# Substitutions in a minibinder against bacterial mannose-1-phosphate guanylyltransferase

The surface in question on this bacterial mannose-1-phosphate guanylyltransferase is made of short helical stretches and neighboring loops, with prolines and leucines set among charged and polar side chains. The design meant to cover it is a helical minibinder of 71 residues. All structures here are computed, and so is every verdict on whether a change helps binding, hurts it or leaves it alone.

Target sequence: MKRNPDVYAVIMAGGGGTRFWPWSRERRPKQVLPILSPRTMIRETVDRIQPLIPPEKILIVTSRSQARQLHCQVPRLPTENLLLEPEGKNTAPCLGLAAVHVQKMNPEAVLIVLPADHSIRAPEKFLRTLQRAAEFASREKYLITLGIPPTGPETGYGYIQKGPLLGRVRETEVFRAKAFREKPTLQKAKAYLRRGDYLWNSGMFIWRVGVFLEALEKCLPEIHRNMQELKISMGKRREQKVLEKVYSRCPSISVDHGVMEKAPNVALIEARFGWSDVGSWAALWNLWPRDPGGNVCIQGGESKIFTLDSSGCVVRGEKGLIAVLGLKDTVVVEAGDAILVCPRDRAQGVRRVLQELEQRGWRKYL

Starting binder: MRRVRELAERLERFRDSENDIAYSAAKNLLEAIERGEREYAEFLREFMREMIDSIEDPEFRRLAEEILRLR

Structure prediction before any mutation:
């Protein structure tokens, strides 16, 4: 009789999530917004995996300031499954924290790692892919990542070169990952597409917690030592004090740069479940239905929107009326006290708007 | 209770079926019912209702229907 692995999930929800400003704010990040449905992105992420992973085995890593807000969106999760970072140090310390918590519960556990704010169109394919990956990870000492077939020469994504076949789990092929290429130039991205053996890094991972902790020890020994110190303090009165000390010592580094690019035991599964990282307002033009004029109009709250002689626009309102006349390929977003207007192809530049608000001392709008 | 255990025992024959997502959801549903987790159980019932016609094995599909009727 084949034994099912004990599978946990961790959702990384520690980021600021500012790409949807002015709708997103410091106190209301992207993952708590209902961007693609009436449910928030974090709620959708949790609901997507719950057919396979019960609430008591789902963890969220987030900040203390976001914890209550996030928990309101996913009330079935135990409060203790929200792991609170005292400060942001990117994904490697985040996943180290999750790994030592899960390891204490079951040293043989498989951990599925998910972003809080991605879109998946084919949830059954997604669940099946996760199951196959978990089965492989339970028997093999590999760090598995999911690779997405590229549809264009994106420069904002990481690329993973597919290597030789390692094996199969039912219908699913598992390949060795050969190389990682973070955020290439356009010319390099085009070359990767022409080669045909590169996939987008989805930021989703599957591994046995012990295999990850071994990789962490070899690749980022400082983070590993700090997380072992934390593990010893868990369940004790000094745990919170140790957590703050450990985080103050940790370097800020992603798991992609710190571990996945360096470890020799990385595997890759090609995934075709309709993935999007929902990276900006521009992404909604491809993810939402377009009206007869070729525009995406999203009526939030009590807002009303109409367009005249306009096409390729993404328009969202919260209050009042937005009339769009004679514009093409434009983002128009009203969120109470602030309005964003920009070309659709410049929507990634919202970070610069936030920097300008800080320089001017206009923190009310952040 | 005794019916949950009975259905769970019958369900184990489908552990390695081609529709192992349905197996996993059904197993989680029976466990949720046993533990009195009403909201999670209803979530799983809704998920299983949407996928039940995709279960090709007629014996498994009939078992899934029995599990869905369990309140």
């Amino acid at each position: 009789m084949k034994r099912n692995p004990d599978v946990y999930a961790v959702i990384m929800a520690g980021g600021g999530g500012t790409r949807f400003w002015p709708w997103s704010r410091e106190r209301r990040p992207k993952q708590v917004l209902p961007i693609l449905s009436p449910r928030t992105m974090i709620r959708e992420t949790v609901d997507r995996i719950q057919p396979l992973i019960p609430p008591e085995k789902i963890l969220i890593v987030t900040s203390r300031s976001q914890a209550r807000q996030l928990h309101c969106q996913v009330p079935r999760l135990p409060t203790e499954n929200l792991l609170l970072e005292p400060e942001g140090k990117n994904t490697a310390p985040c996943l180290g924290l999750a790994a030592v918590h899960v390891q204490k519960m079951n040293p043989e556990a498989v951990l599925i790692v998910l972003p809080a704010d991605h879109s998946i169109r084919a949830p059954e394919k997604f669940l099946r892919t996760l199951q196959r990956a978990a089965e492989f990870a339970s028997r093999e000492k590999y760090l598995i990542t999911l690779g997405i077939p590229p549809t264009g020469p994106e420069t904002g994504y990481g690329y993973i070169q597919k290597g030789p076949l390692l094996g199969r789990v039912r219908e699913t092929e598992v390949f060795r990952a050969k190389a990682f290429r973070e955020k290439p130039t356009l010319q390099k991205a085009k070359a990767y597409l022409r080669r045909g053996d590169y996939l987008w890094n989805s930021g989703m991972f599957i591994w046995r917690v012990g295999v990850f902790l071994e990789a962490l020890e070899k690749c980022l020994p400082e983070i590993h030592r700090n997380m072992q110190e934390l593990k010893i303090s868990m369940g004790k009165r000094r745990e919170q004090k140790v957590l703050e000390k450990v985080y103050s010592r940790c370097p800020s580094i992603s798991v992609d740069h710190g571990v996945m690019e360096k470890a020799p035991n990385v595997a890759l599964i090609e995934a075709r479940f309709g993935w999007s990282d929902v990276g900006s307002w521009a992404a909604l033009w491809n993810l939402w239905p377009r009206d007869p004029g070729g525009n995406v109009c999203i009526q939030g709250g009590e807002s009303k929107i109409f367009t005249l002689d306009s096409s390729g626009c993404v328009v969202r309102g919260e209050k009042g009326l937005i009339a769009v006349l004679g514009l093409k390929d434009t983002v128009v977003v009203e969120a109470g006290d602030a309005i964003l207007v920009c070309p659709r192809d410049r929507a990634q530049g919202v970070r610069r708007v936030l920097q300008e608000l800080e320089q001017r001392g206009w923190r009310k709008y952040l | 209770m005794r019916r949950v255990r009975e259905l769970a025992e019958r369900l184990e024959r489908f552990r390695d079926s081609e529709n192992d997502i349905a197996y996993s959801a059904a197993k989680n549903l029976l466990e949720a019912i046993e533990r009195g987790e009403r909201e999670y159980a209803e979530f799983l019932r809704e998920f299983m209702r949407e996928m039940i016609d995709s279960i090709e094995d007629p014996e498994f599909r009939r078992l899934a229907e029995e599990i869905l009727r369990l309140r």

Each variant is built on the best design so far, the baseline, and compared with it. Substitutions always refer to the binder.

## D16Q+F47Q

What D16Q+F47Q does to predicted binding is weaken it greatly. Neither the binder's loop residue Asp16 nor Phe47 in its third helix has a steady target contact at the start, and the variant gives no reliable pose to inspect. Trading an aromatic ring for a polar amide could cost hydrophobic packing, but the two substitutions can't be separated. The starting design stays the baseline.

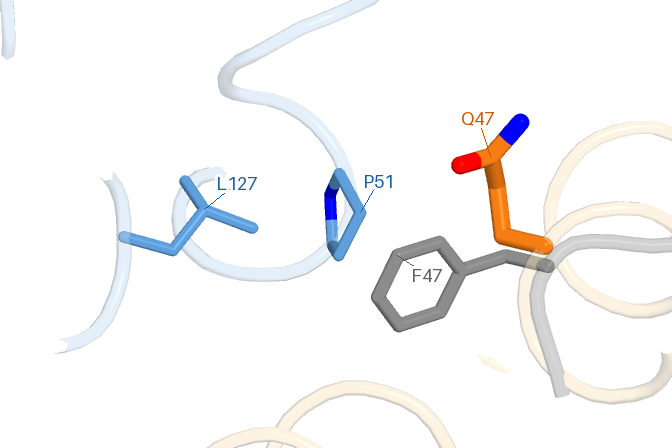
F47Q beside target Pro51 and Leu127, with the old side chain gray, the new one orange and target residues blue, as in all the close-ups. Here and below, any dashes link polar atoms that lie close in one sampled model; some don't hold up in repeat predictions, and the text doesn't count them.

## E39W+Y40M

Basically, E39W+Y40M pushes predicted binding far downward. The binder's Glu39 and Tyr40, both in helix 3, have no consistent target contacts beforehand, and the variant can't be placed with confidence, so contacts don't explain the drop. The pair swaps an acid for a bulky indole and a phenol for a flexible thioether, and either could be the trouble. Neither is kept.

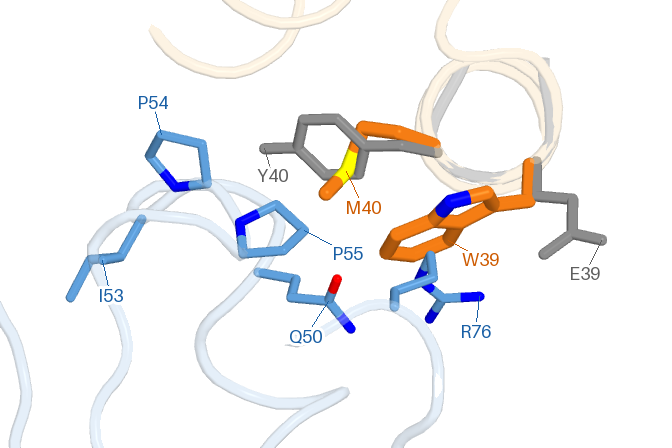
E39W+Y40M laid onto the earlier design's pose, with target Gln50, Ile53, Pro54, Pro55 and Arg76.

## D20S

When D20S is applied, modelled binding to the target should strengthen greatly. Asp20, in binder helix 2, has no steady contact. Ser20 hydrogen bonds to target Gln131 and Arg132, and its backbone makes a further bond to Gln131. The pose shifts, and binder Arg15 gains a hydrogen bond to target Asn4.

You might expect an acid to suit a patch with several arginines. My inference is that fit matters more here: a small hydroxyl can donate and accept hydrogen bonds while letting the backbone come close. D20S joins the baseline.

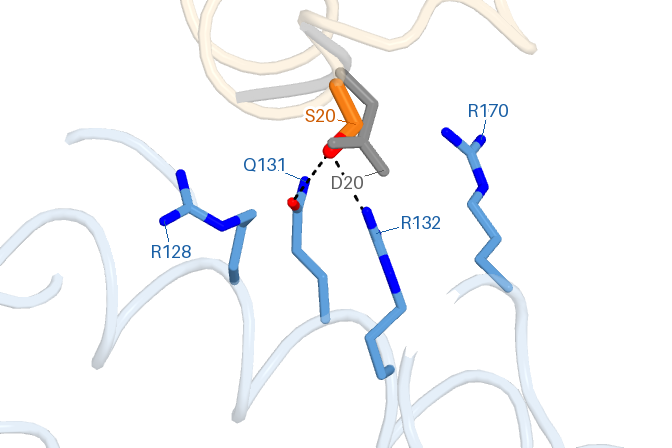
D20S with target Arg128, Gln131, Arg132 and Arg170.

## E18K

Seemingly, the E18K variant's predicted affinity is lower than the baseline's. Glu18, in a binder loop, just grazes target Arg170. The variant takes a different pose, with Lys18 brushing target Asn4, Pro5 and Asp6 instead. Reversing the charge next to an arginine plausibly disfavors the earlier arrangement, and the light new contacts don't appear to compensate. Glu18 stays.

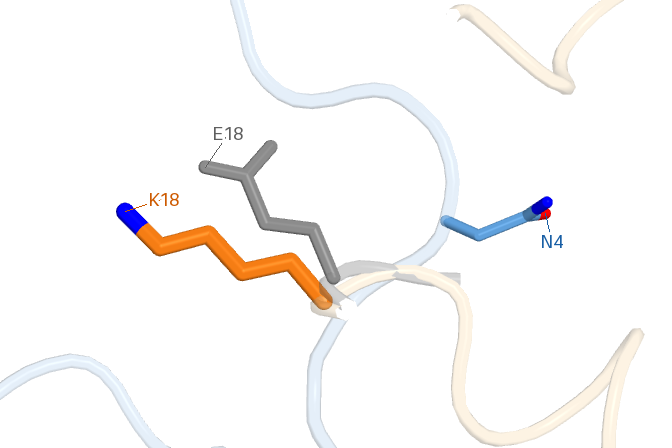
E18K with target Asn4, the old binder laid onto the new pose.

## L44M+F47M

Once the L44M+F47M variant is adopted, the binder is expected to bind much more loosely. In the baseline, Leu44 and Phe47 of helix 3 both rest against target Pro51, whereas the double methionine has no dependable pose. Methionine is hydrophobic too, but its flexible chain may cradle a proline less well than a branched leucine or a flat ring. I can't say which position matters more, and both revert.

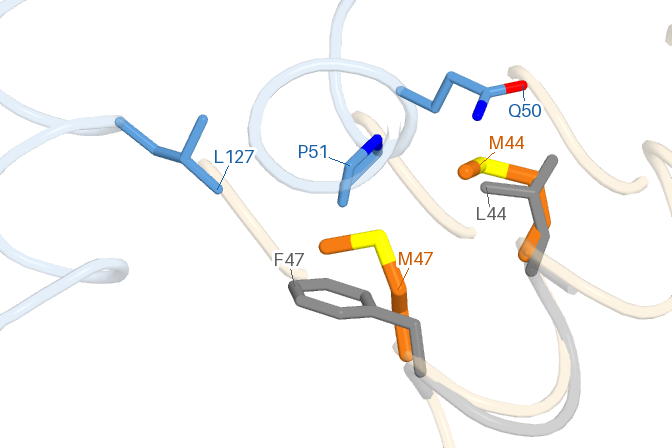
L44M+F47M laid onto the earlier design's pose, with target Gln50, Pro51 and Leu127.

## I21V+F47Y

Here's my read on I21V+F47Y: probably a gain in computed affinity. In binder helix 2, Ile21 packs against target Glu124, Leu127 and Arg128, and the shorter Val21 keeps only the last two. Tyr47 preserves the ring contact with target Pro51 and adds a hydrogen bond to Glu124.

Glu124 thus exchanges a nonpolar neighbor for a hydrogen-bonding partner, which should suit a carboxylate. The valine might also make room for the tyrosine, but neither is tested alone. Both are carried forward.

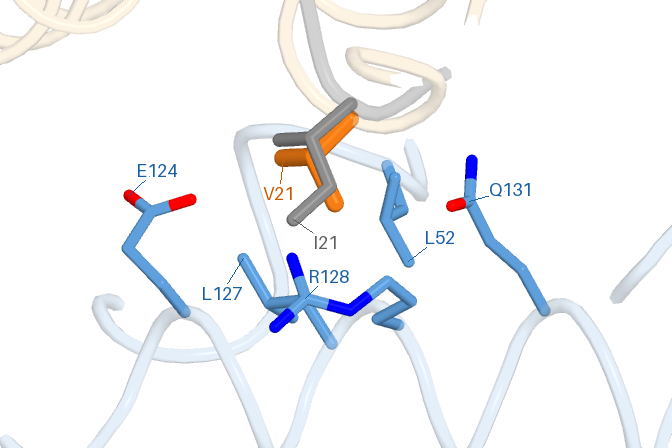
I21V with target Leu52, Glu124, Leu127, Arg128 and Gln131.

## E18D

What E18D does to predicted binding is leave it about as is. The shorter acid turns the binder loop's glancing contact with target Arg170 into a salt bridge. Exposed ion pairs often gain little because both partners give up water to form them, which may be the case here. Together with E18K, this suggests the sign of the charge matters more than side-chain length. The baseline keeps Glu18.

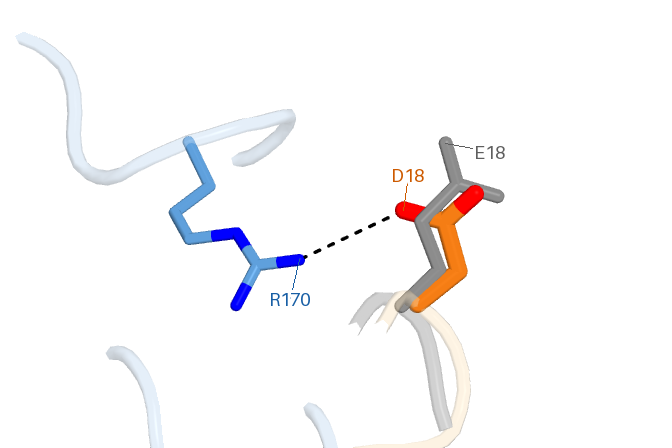
E18D with target Arg170.

## E39D

Basically, E39D pushes predicted binding nowhere much. Binder Glu39 only skims target Arg76, while Asp39 sits more closely against it. A close approach of like charges, between binder Glu37 and target Glu56, also disappears. Both sound helpful, and the contacts don't explain why no benefit follows. The substitution isn't kept.

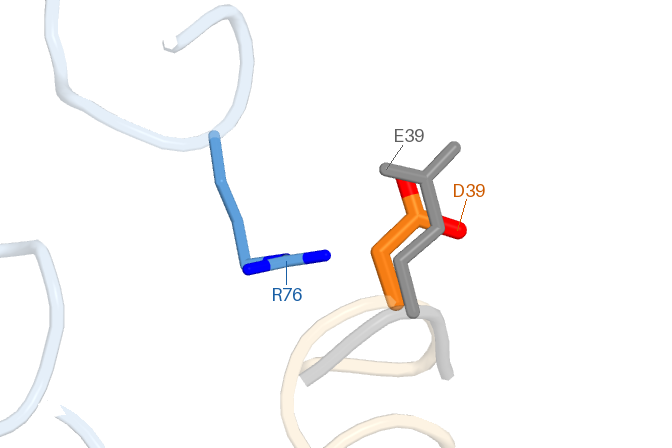
E39D with target Arg76.

## S24I

When S24I is applied, modelled binding should weaken. Ser24, in binder helix 2, hydrogen bonds to target Gln131. Ile24 can only pack against that residue and target Leu52, and the backbone bond from binder Ser20 to Gln131 goes too. Binder Tyr47 gains contact with target Leu127, apparently not enough to compensate. I infer that Gln131 is better served by small polar partners than by hydrophobic bulk. Ser24 stays.

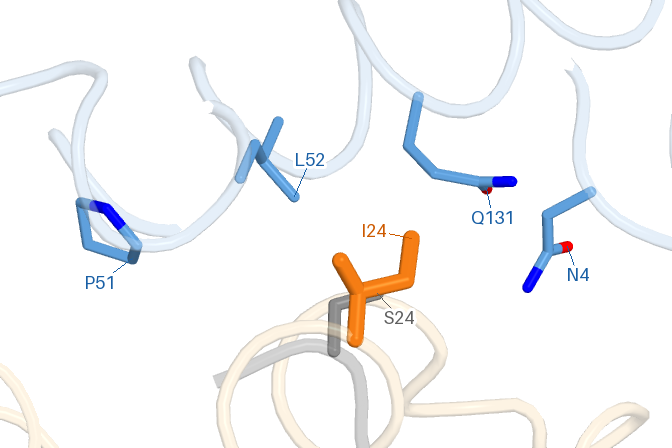
S24I with target Asn4, Pro51, Leu52 and Gln131.

## E9R+E37Q

Seemingly, the E9R+E37Q variant's predicted affinity is higher than the baseline's. Position 9, in binder helix 1, makes no steady target contact with either side chain. The binder's loop residue Glu37 lies near target Glu56, acid against acid, and Gln37 replaces that with a hydrogen bond.

A similarly sized neutral amide is a natural way to turn repulsion into attraction. Still, Arg9 could act through overall charge or helix stability, and E39D relieved the same repulsion without a gain, so the credit stays with the pair. Both enter the baseline.

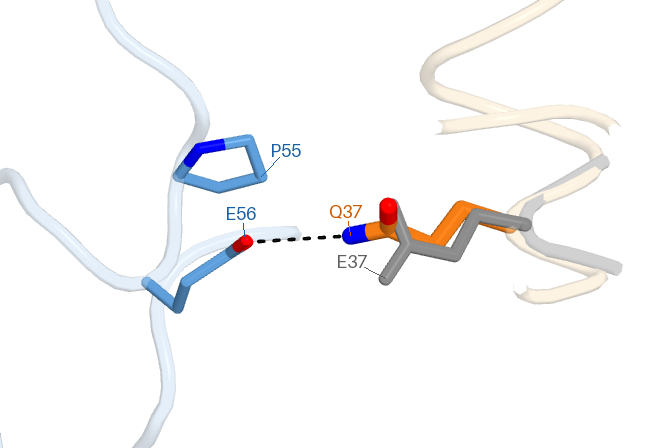
E37Q with target Pro55 and Glu56.

## Y23R+F43S

Once the Y23R+F43S variant is adopted, the binder is predicted to hold the target far more loosely. Phe43, in binder helix 3, lies against target Asp47, Gln50, Pro51 and Arg76. Ser43 hydrogen bonds to Gln50 and touches Arg76, but no longer covers the other two. In helix 2, Tyr23 grazes target Asn4, while Arg23 leans on target Lys2 and bonds to its backbone.

The pose shifts. Binder Glu18 gains a salt bridge to target Arg170, and binder Ala25 meets target Pro51 through packing and a backbone hydrogen bond. However, binder Ser17 loses its backbone bond to Arg170, and Ser20 loses both bonds to Gln131. Removing the ring may unseat the binder, though Arg23 could share the blame. The pair is dropped.

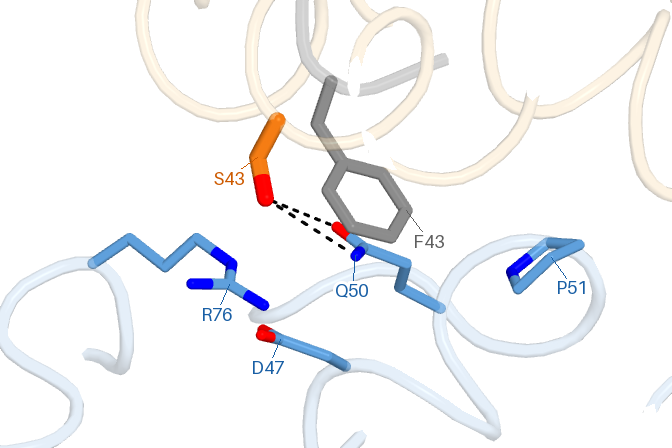
F43S with target Asp47, Gln50, Pro51 and Arg76.

## K27N+F43K

Here's my read on K27N+F43K: probably a large loss in computed affinity. Asn27, in binder helix 2, gives up only Lys27's faint contact with target Asn4. Lys43 forms a salt bridge with target Asp47, but it loses the phenylalanine's broad packing and puts a positive charge near target Arg39, Arg43 and Arg76. That looks like the costlier change, although it isn't isolated. The baseline is unchanged.

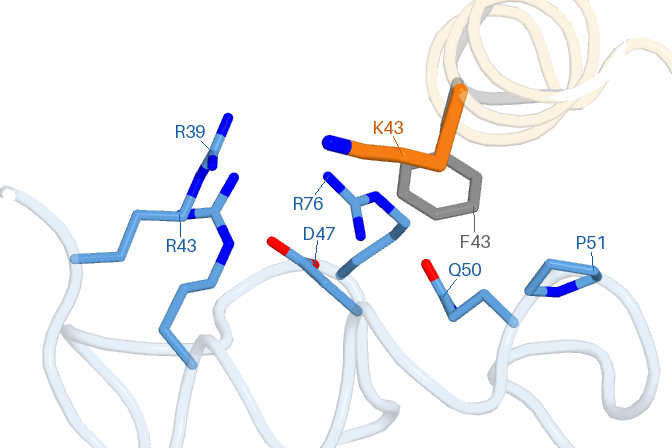
F43K with target Arg39, Arg43, Asp47, Gln50, Pro51 and Arg76.

## N28I

What N28I does to predicted binding is weaken it sharply. Asn28, in binder helix 2, hydrogen bonds to the target backbone at Pro51 and Leu52. Ile28 merely packs against Leu52. Proline and leucine make this spot look hydrophobic, yet their main chain still needs polar partners, and covering it with isoleucine probably leaves those groups unsatisfied. As a single substitution, this is direct evidence for keeping Asn28.

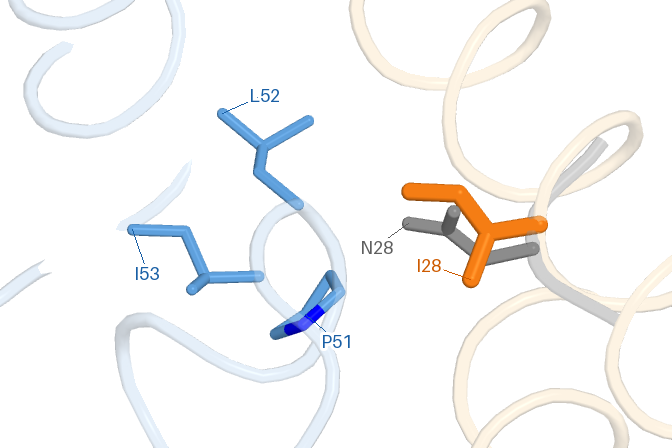
N28I with target Pro51, Leu52 and Ile53.

## R15D+F43K

Basically, R15D+F43K pushes predicted binding a long way down. The binder's loop residue Arg15 lightly touches target Lys2, Asn4 and Arg170, and Asp15 retains only the last. Lys43 again pairs with target Asp47 while crowding the same arginines. Binder Ser17 also loses its backbone bond to Arg170, and binder Tyr47 its bond to target Glu124. A second steep loss with a different partner makes Lys43 the likely common cause. Neither substitution is kept.

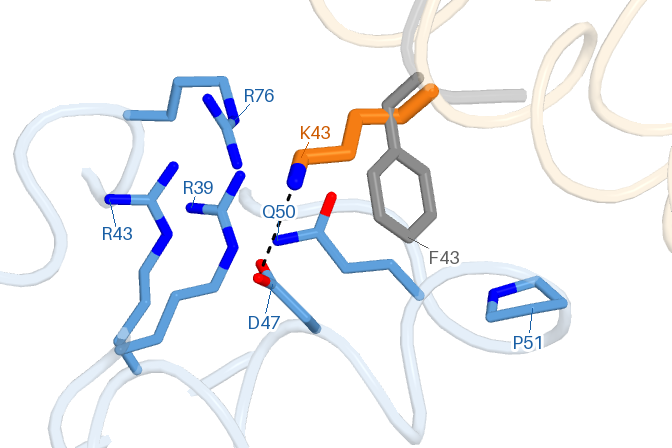
F43K with target Arg39, Arg43, Asp47, Gln50, Pro51 and Arg76.

## K27E+F43M

When K27E+F43M is applied, modelled binding should weaken severely. Binder position 27 swaps a marginal contact with target Asn4 for one with Arg3. Met43 packs only against target Gln50, leaving Asp47, Pro51 and Arg76 behind. Methionine brings no charge, so repulsion can't account for every loss involving this position. What serine, lysine and methionine all lack is a broad, rigid ring, which seems the best shared explanation. The baseline stands.

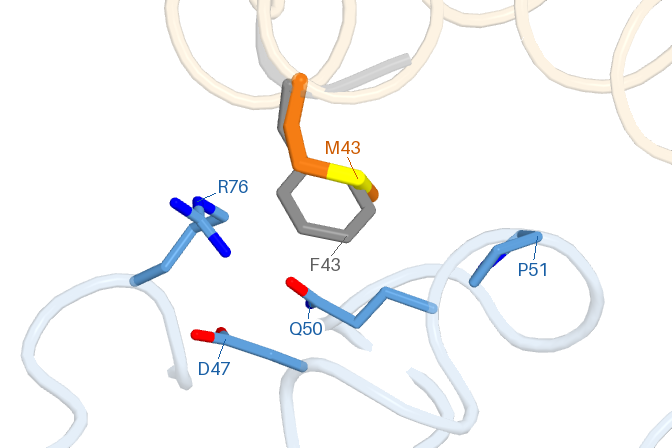
F43M with target Asp47, Gln50, Pro51 and Arg76.

## E39D on the baseline with Arg9 and Gln37

Seemingly, the E39D variant's predicted affinity is about the same as the baseline's. This time binder Glu39 is the one packed against target Arg76, and Asp39 hardly reaches it. The contact has now changed in both directions without moving the result, which suggests it contributes little. Glu39 stays.

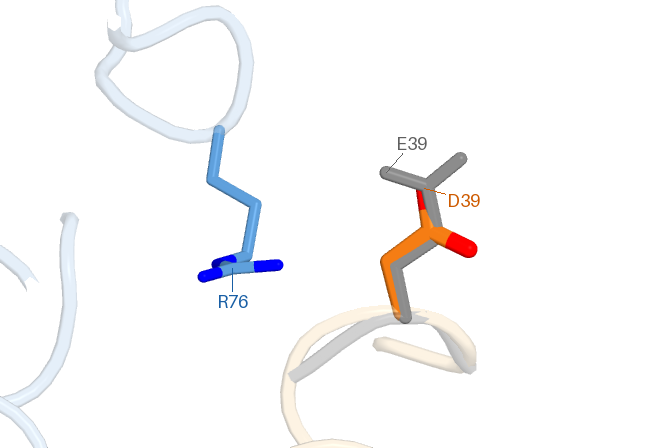
E39D with target Arg76.

## Y23L+E39N

Once the Y23L+E39N variant is adopted, the binder is expected to bind much as before. Leu23 loses the tyrosine's slight contact with target Asn4, Asn39 still rests on target Arg76, and binder Arg15 gains a backbone hydrogen bond to target Arg170. Unless the effects cancel, neither the ring at 23 nor the charge at 39 is needed. This also points toward position 43 in the earlier Y23R+F43S loss. The pair isn't carried forward.

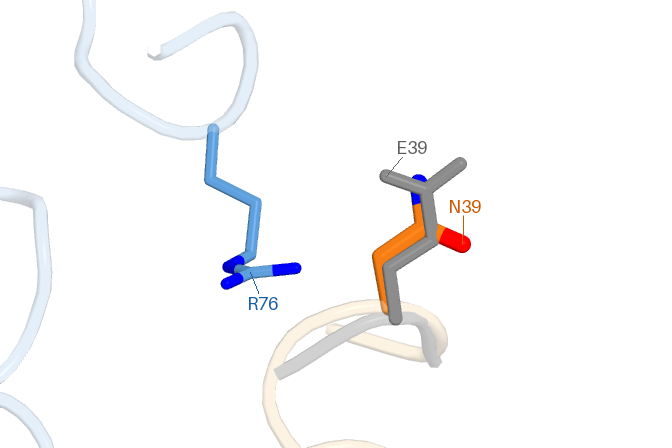
E39N with target Arg76.

## The overall best design

The best design is the baseline reached with E9R+E37Q, carrying E9R+D20S+I21V+E37Q+F47Y relative to the start. Its predicted binding is far better than the starting binder's, and its interface is modelled with confidence.

Final binder: MRRVRELARRLERFRDSENSVAYSAAKNLLEAIERGQREYAEFLREYMREMIDSIEDPEFRRLAEEILRLR

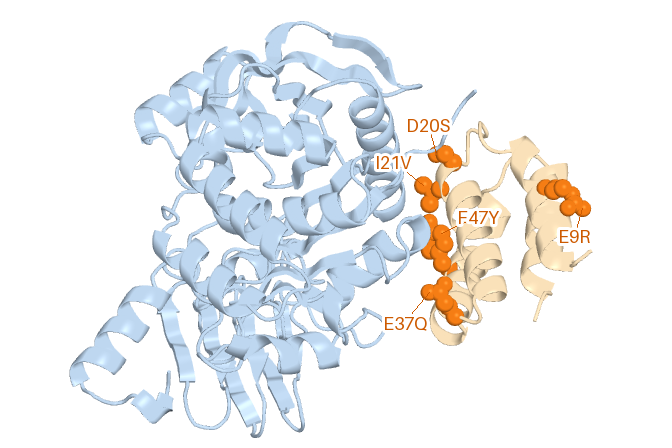
The whole final complex, with the target pale blue, the binder pale orange and side chains that differ from the start as orange spheres.

## What this target wants from a binder

Along binder helix 2, the predictions favor compact polar side chains: Ser20 and Ser24 for target Gln131, with Ser20 also reaching Arg132, and Asn28 for the target backbone at Pro51 and Leu52. These have the clearest support, since each was tested by a single substitution. Binder Val21 adds modest nonpolar packing against target Leu127 and Arg128.

Along helix 3, they favor aromatic rings around the target's Gln50 and Pro51, though that evidence comes from paired substitutions. Binder Phe43 spans target Asp47, Gln50, Pro51 and Arg76. Binder Tyr47 covers Pro51 and hydrogen bonds to target Glu124, while binder Tyr40 bonds to the Gln50 backbone and packs against Gln50, Pro54 and Pro55.

At the edges, target Glu56 takes a salt bridge from binder Arg35 and a hydrogen bond from binder Gln37, and target Arg170 bonds to the backbone of binder Ser17. Binder position 18 tolerates either acid, and position 39 accepts glutamate, aspartate or asparagine.

The predictions argue against isoleucine in place of the hydrogen-bonding residues at binder positions 24 and 28, lysine at 18 or 43 near the target's arginines, and small or flexible replacements for the helix 3 rings. An added salt bridge is not enough reason to make a substitution, especially if it costs that packing.